Shaping a nanobody against a bacterial oxidative damage protection protein

A methionine on a loop between two helices is the landmark of this site on the bacterial oxidative damage protection protein. The helices offer both hydrophobic and polar side chains, and another loop adds a phenylalanine. The structures and binding effects described here, however plausible, are predictions and have not been measured.

Target sequence: MADVTCTRCSTTREGFERPPFPGAIGARVVTEICKDCWGQWLKQQTMLINHYGLNVMDPQARTFLTRNMDAFLFKGGQADDVDTSKQGTITY

Starting nanobody: QLQLVESGGGLVQAGGSMRLSCAASGTIYNTYFGWHRQAPGKQRELVAKIFDDNTDYDDSVKGRFTISRDNTKNTVYLQMNSLKVEDTAVYYCAAVDLGHLGVEYWGQGTQVTVSS

Numbering is sequential along each chain, with no antibody scheme, and every mutation is in the binder. At the start, the binder's CDR1 loop meets target Asn55 and Val56, CDR2 lies against target Thr46, Ile49 and Asn50, and CDR3 reaches target Phe21, Arg62 and the methionine, Met57. Each mutant is compared with the parent sequence, the best design so far, which is replaced only when a mutant ranks better.

Phe51Arg/Leu101Trp ranks worse than the start. The parent's Phe51 rests on target Thr46, Ile49 and Asn50, and its Leu101 on target Phe21 and Leu65. Charge at the first patch or bulk at the second may be unwelcome, but the mutant cannot be placed reliably.

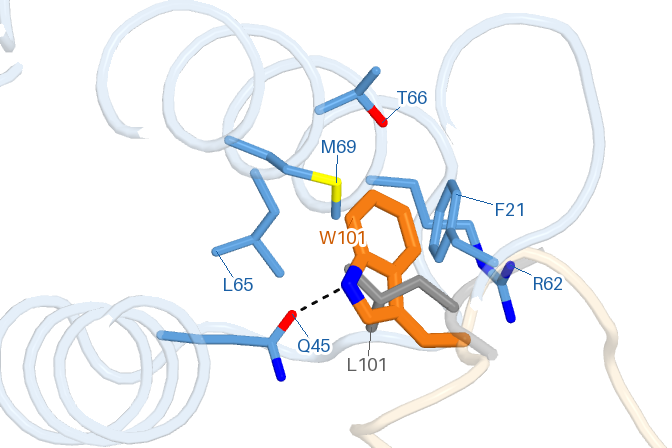
Leu101Trp, with the old side chain gray and the new one orange, among target residues in blue, including Phe21 and Leu65. In every panel, a dashed line is a polar contact in that particular model; a bond that most other predictions lack is treated as absent in the text.

Tyr32Asn/Leu98Phe/Leu101Asp ranks worse, with no dependable model of the complex. It replaces the tyrosine contacting target Asn55 and Val56 and the leucine against target Gln45 and Ile49. It also brings a carboxylate toward hydrophobic target Phe21 and Leu65, where shedding water would probably be costly.

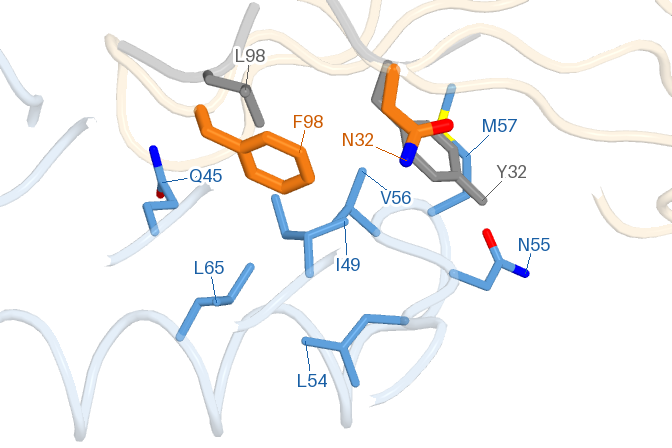
Tyr32Asn and Leu98Phe, overlaid on the parent's pose, near target Gln45, Ile49, Asn55 and Val56.

Tyr32Asn/Asp52Asn/Gly102Ala ranks worse, and its placement is uncertain. In the parent, Asp52 touches target Thr46 and hydrogen-bonds to target Asn50, while binder Gly102 grazes target Phe21. Losing the tyrosine ring is the largest change in size, though any of the three could be responsible.

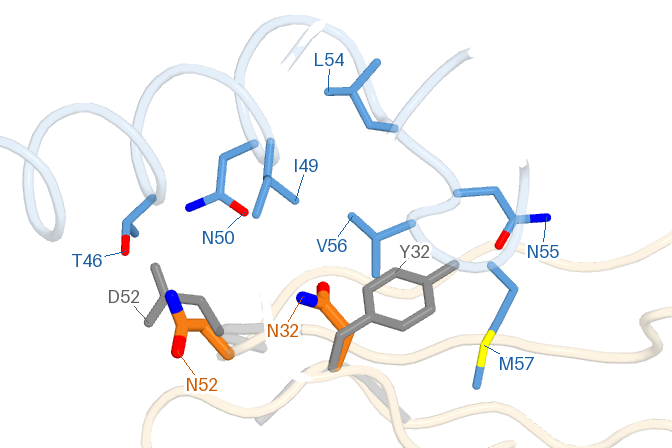
Tyr32Asn and Asp52Asn, overlaid on the parent's pose, near target Thr46, Asn50, Asn55 and Val56.

With Tyr32Thr/Phe51His/Gly99Phe, the design ranks worse. Two aromatic contact residues become smaller, while a large ring replaces a glycine that skims target Pro20, Phe21 and Trp38. Lost packing and crowding are both possible, with no trustworthy structure to separate them.

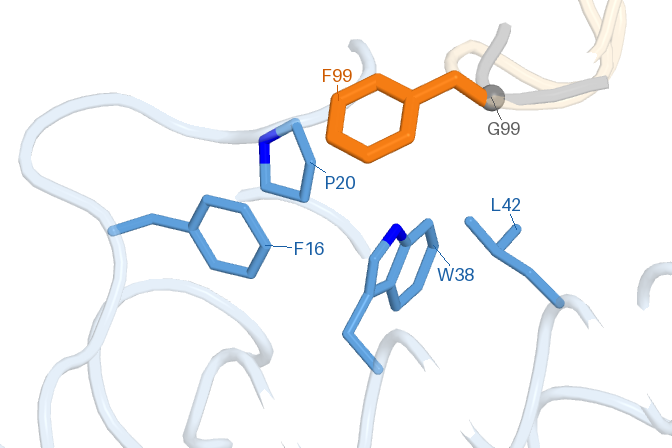
Gly99Phe beside target Phe16, Pro20, Trp38 and Leu42.

Phe51Leu ranks better and becomes the parent sequence. Leucine covers the same target Thr46, Ile49 and Asn50, but contacts shift elsewhere. Binder Tyr32 gains packing against target Ile49 and trades its hydrogen bond with target Asn55 for one to the target Val56 backbone. Binder His36 now meets target Met57, while binder Lys49 loses its hydrogen bonds to the backbone of target Gly53 and Leu54. The smaller hydrophobic side chain may let the whole face settle more comfortably.

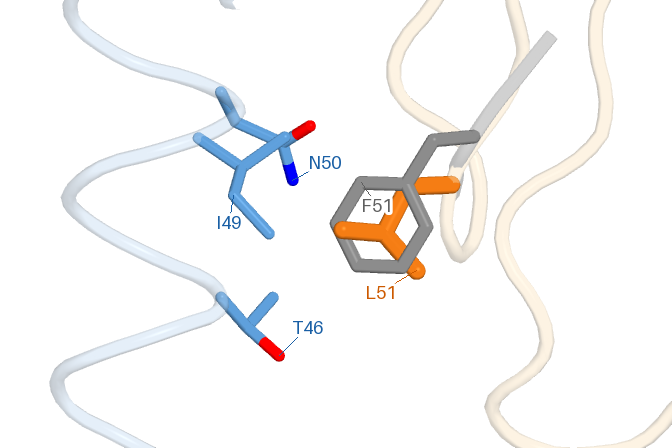
Phe51Leu against target Thr46, Ile49 and Asn50.

Tyr32Val/Leu51Phe/Glu104Ile ranks worse than this new parent, and no clear pose emerges. Besides undoing the leucine, it removes the glutamate that forms a salt bridge with target Arg62. Valine also lacks the hydroxyl that lets tyrosine bond to the backbone of target Leu54 and Val56.

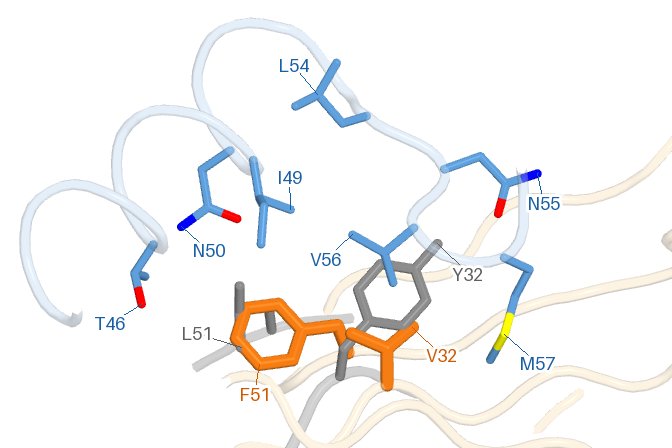
Tyr32Val and Leu51Phe near target Thr46, Ile49, Leu54 and Val56.

Lys49Gln ranks about the same and is not kept. Lysine lies against target Gly53 and Leu54, whereas glutamine hydrogen-bonds to the latter's backbone. An amide suits exposed backbone, but a new bond often just replaces one to water.

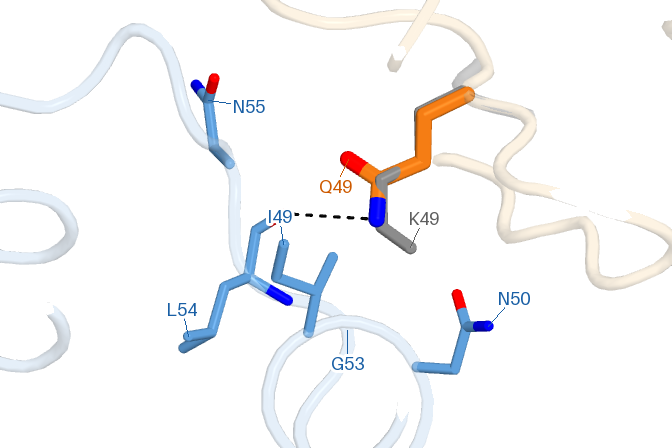
Lys49Gln beside target Gly53, Leu54 and Asn55.

Leu98Ile/Leu101Phe/Tyr105His ranks level with the parent. Binder Ile98 keeps the backbone hydrogen bond to target Gln45 but loses target Ile49. Binder Phe101 retains target Gln45 and Leu65, exchanges target Phe21 for Val56, and bonds through its backbone to target Arg62. Binder position 105 makes no lasting contact either way. These hydrophobic swaps seem to balance out.

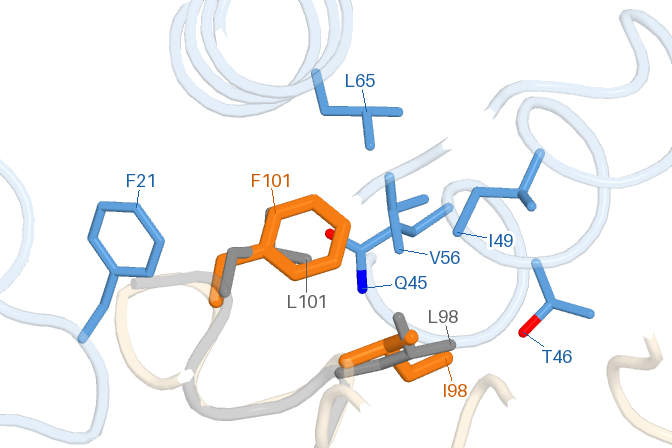
Leu101Phe and Leu98Ile among target Phe21, Gln45, Ile49, Val56 and Leu65.

Lys49Arg leaves the ranking essentially unchanged. Arginine gives up packing against target Gly53 and Leu54 for a hydrogen bond to target Asn50, suggesting that this position accepts several long polar side chains.

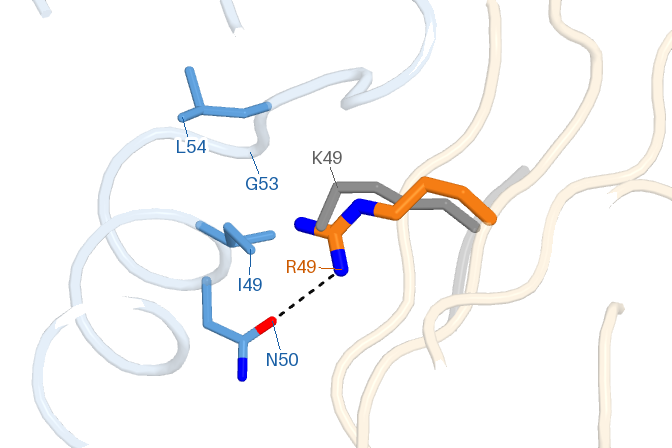
Lys49Arg near target Asn50, Gly53 and Leu54.

Leu51Gln/Asn54His ranks worse. Both original residues touch target Asn50, and the leucine also covers target Thr46 and Ile49. An amide may cover that partly hydrophobic patch poorly, although the mutant's contacts are unresolved and the histidine could also contribute.

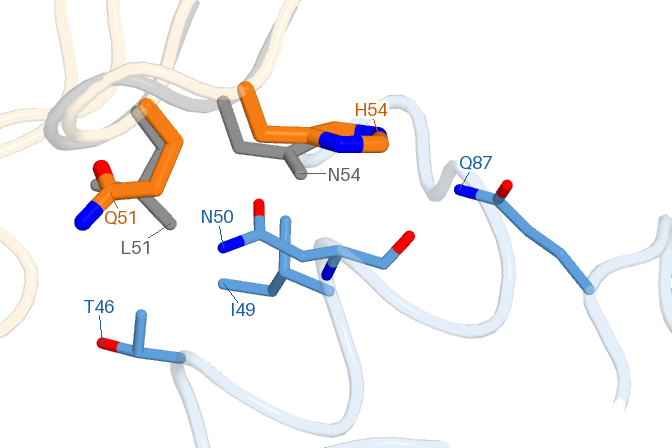
Leu51Gln and Asn54His near target Thr46, Ile49 and Asn50.

Tyr32Leu/Gly102Asp ranks far worse, without a convincing pose. Leucine is hydrophobic enough for target Ile49 and Val56, but its side chain cannot reproduce tyrosine's hydrogen bonds to the target backbone. Binder Gly102 has no persistent contact to lose, though replacing it could reshape CDR3.

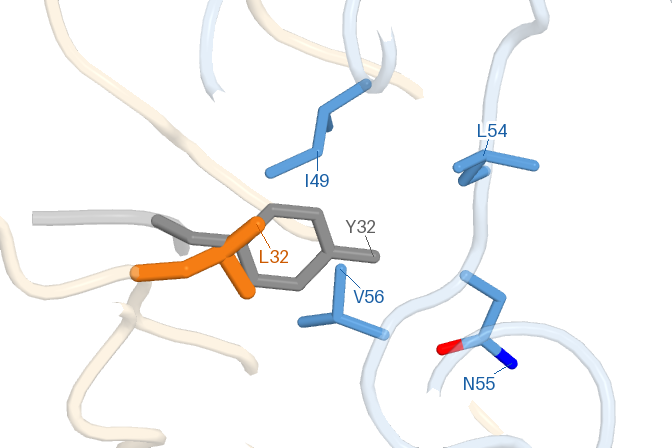
Tyr32Leu beside target Ile49, Leu54 and Val56.

Lys49Gln/Asn54Gly/Leu101Ile ranks better, and all three mutations are carried forward. Binder Gln49 bonds to the target Leu54 backbone, and binder Gly54 nearly withdraws from target Asn50. Binder Ile101 keeps target Phe21 and Leu65 while exchanging target Gln45 for Val56, a more hydrophobic partner. Since Lys49Gln alone is neutral, the gain probably involves one or both of the others.

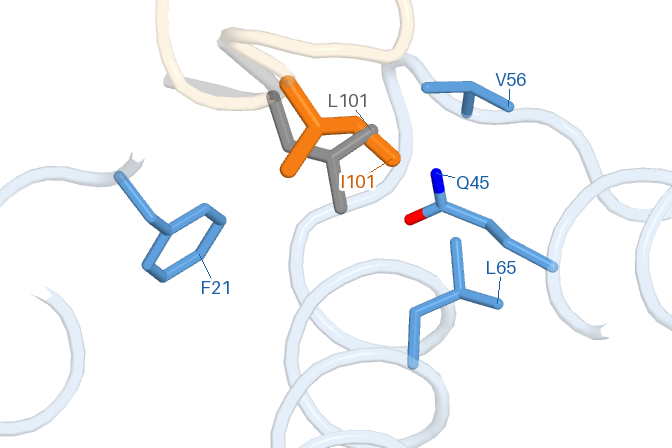
Leu101Ile among target Phe21, Gln45, Val56 and Leu65.

Leu51Tyr/Glu104Gln ranks far worse than the updated parent. An aromatic ring returns where leucine outranks phenylalanine, and the charge that pairs with target Arg62 disappears. Either could hurt, and the predicted complex is too uncertain to say which.

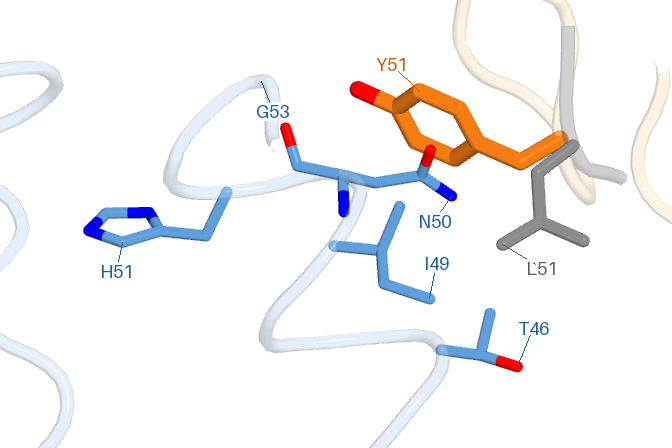
Leu51Tyr, overlaid on the parent's pose, near target Thr46, Ile49 and Asn50.

For Leu51Thr/Ala95Trp, the ranking is far worse and the pose unsettled. Threonine offers less hydrophobic surface to target Thr46 and Ile49. Binder Ala95 only brushes target Met57, and a rigid indole there may crowd the base of CDR3.

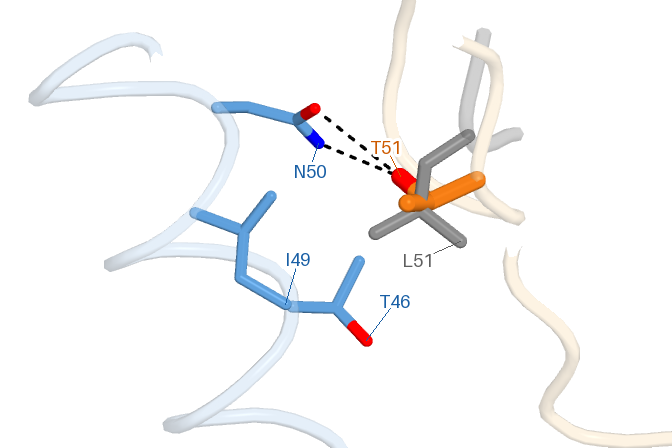
Leu51Thr against target Thr46, Ile49 and Asn50.

Asp52His/Ala95Val ranks far worse. It replaces the aspartate resting on target Thr46 with a ring and adds a branched side chain near target Met57. Without a reliable structure, the cause stays open.

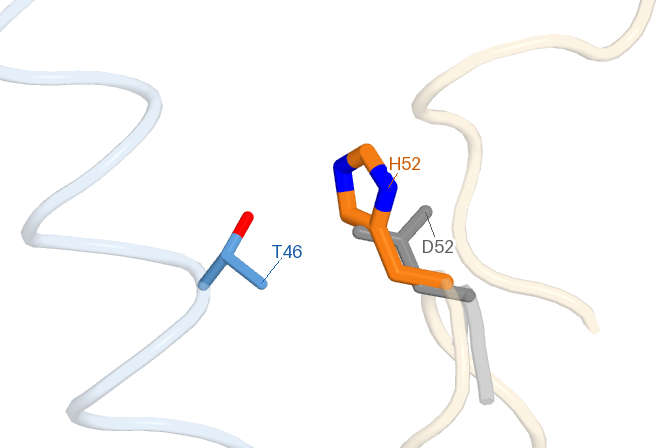
Asp52His beside target Thr46.

Asp52Leu ranks far worse and cannot be placed with confidence. This single mutation shows that the position matters, although the aspartate's modest contact with target Thr46 does not explain so large a drop. Perhaps a short polar side chain supports the CDR2 turn.

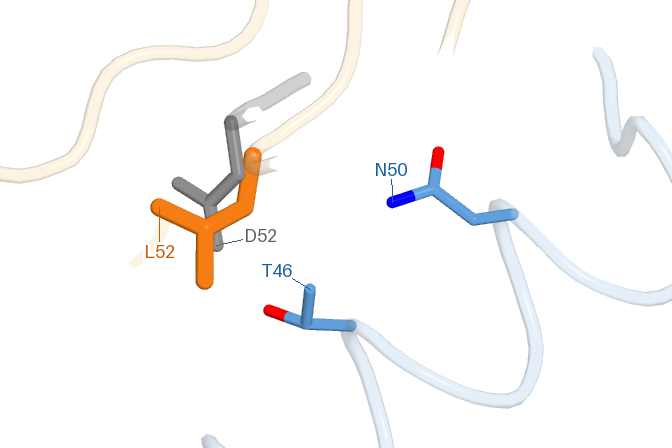
Asp52Leu, overlaid on the parent's pose, near target Thr46 and Asn50.

His100Asp/Gly102Asn ranks far better, and both mutations join the parent sequence. Where histidine only grazes target Pro20, binder Asp100 lies against target Phe21, and binder Asn102 comes just within reach of target Arg62. These contacts seem too small to explain the gain. A better CDR3 shape or added negative charge in the arginine's vicinity might help, but neither mutation is tested alone.

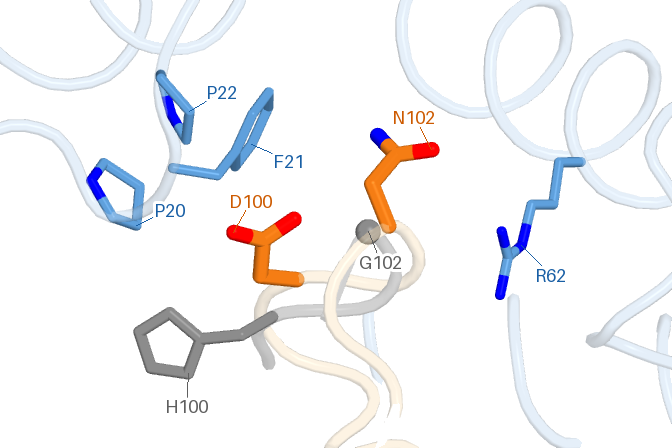
His100Asp and Gly102Asn near target Pro20, Phe21, Pro22 and Arg62.

Leu51Arg/Leu98Tyr ranks far worse, with no credible pose. Both leucines lean on target Ile49, so bringing a charge to one side and a large ring to the other plausibly disrupts that shared packing.

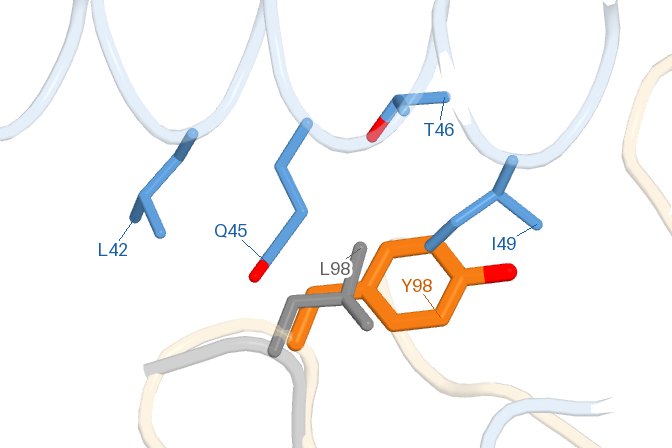
Leu98Tyr beside target Leu42, Gln45, Thr46 and Ile49.

Leu51Thr/Asp56Asn/Ala95Lys ranks on a par with the parent and is not adopted. Binder Thr51 hydrogen-bonds to target Asn50 but lacks leucine's packing, binder Asn56 settles against target Gly53, and binder Lys95 only skims target Met57. Binder Glu104 loses its packing against target Arg62. Threonine is thus tolerable in this setting, which casts suspicion on the tryptophan in Leu51Thr/Ala95Trp, although the parents differ.

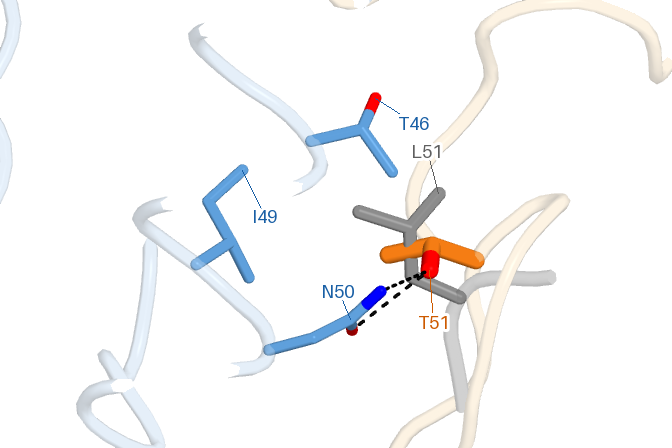
Leu51Thr with target Thr46, Ile49 and Asn50.

The best design overall carries Lys49Gln/Phe51Leu/Asn54Gly/His100Asp/Leu101Ile/Gly102Asn. It ranks far better than the start, and its interface is predicted with moderate confidence.

Final sequence: QLQLVESGGGLVQAGGSMRLSCAASGTIYNTYFGWHRQAPGKQRELVAQILDDGTDYDDSVKGRFTISRDNTKNTVYLQMNSLKVEDTAVYYCAAVDLGDINVEYWGQGTQVTVSS

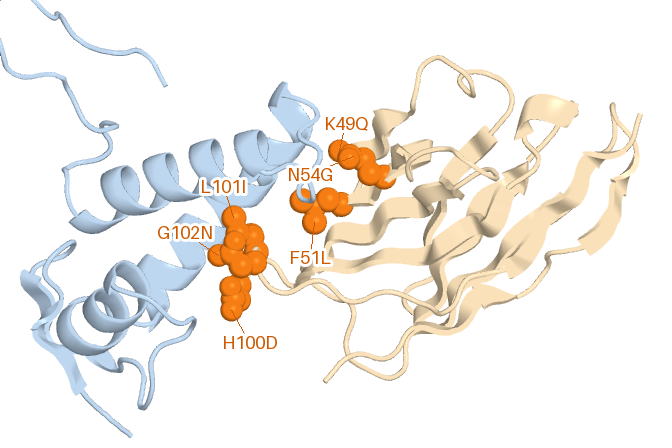
The final complex, with the target pale blue, the binder pale orange and the side chains that differ from the start as orange spheres.

The predictions favor a binder that covers this target's hydrophobic residues while hydrogen-bonding to its loop backbone. Binder Tyr32 does both, at target Ile49 and Val56. Binder Leu51 and Leu98 flank target Ile49, and binder Ile101 meets target Val56 and Leu65. Target Met57 is surrounded by binder His36, Val96, Trp106 and Glu104, the last also forming the salt bridge with target Arg62.

At binder position 51, the predictions prefer leucine to phenylalanine and tolerate threonine in one combination. They favor aspartate at 52, hydrophobic side chains of moderate size at 98 and 101, and Asp100 together with Asn102. Binder position 49 accepts lysine, glutamine or arginine, while Gly54 is supported only as part of a combination.

The clearest thing to avoid in the binder is leucine at 52. Mutants that replace Tyr32 or Glu104, put arginine or tyrosine at 51, add a ring at 98, or place tryptophan or aspartate at 101 also rank worse, though each of those changes comes with others that may share the blame.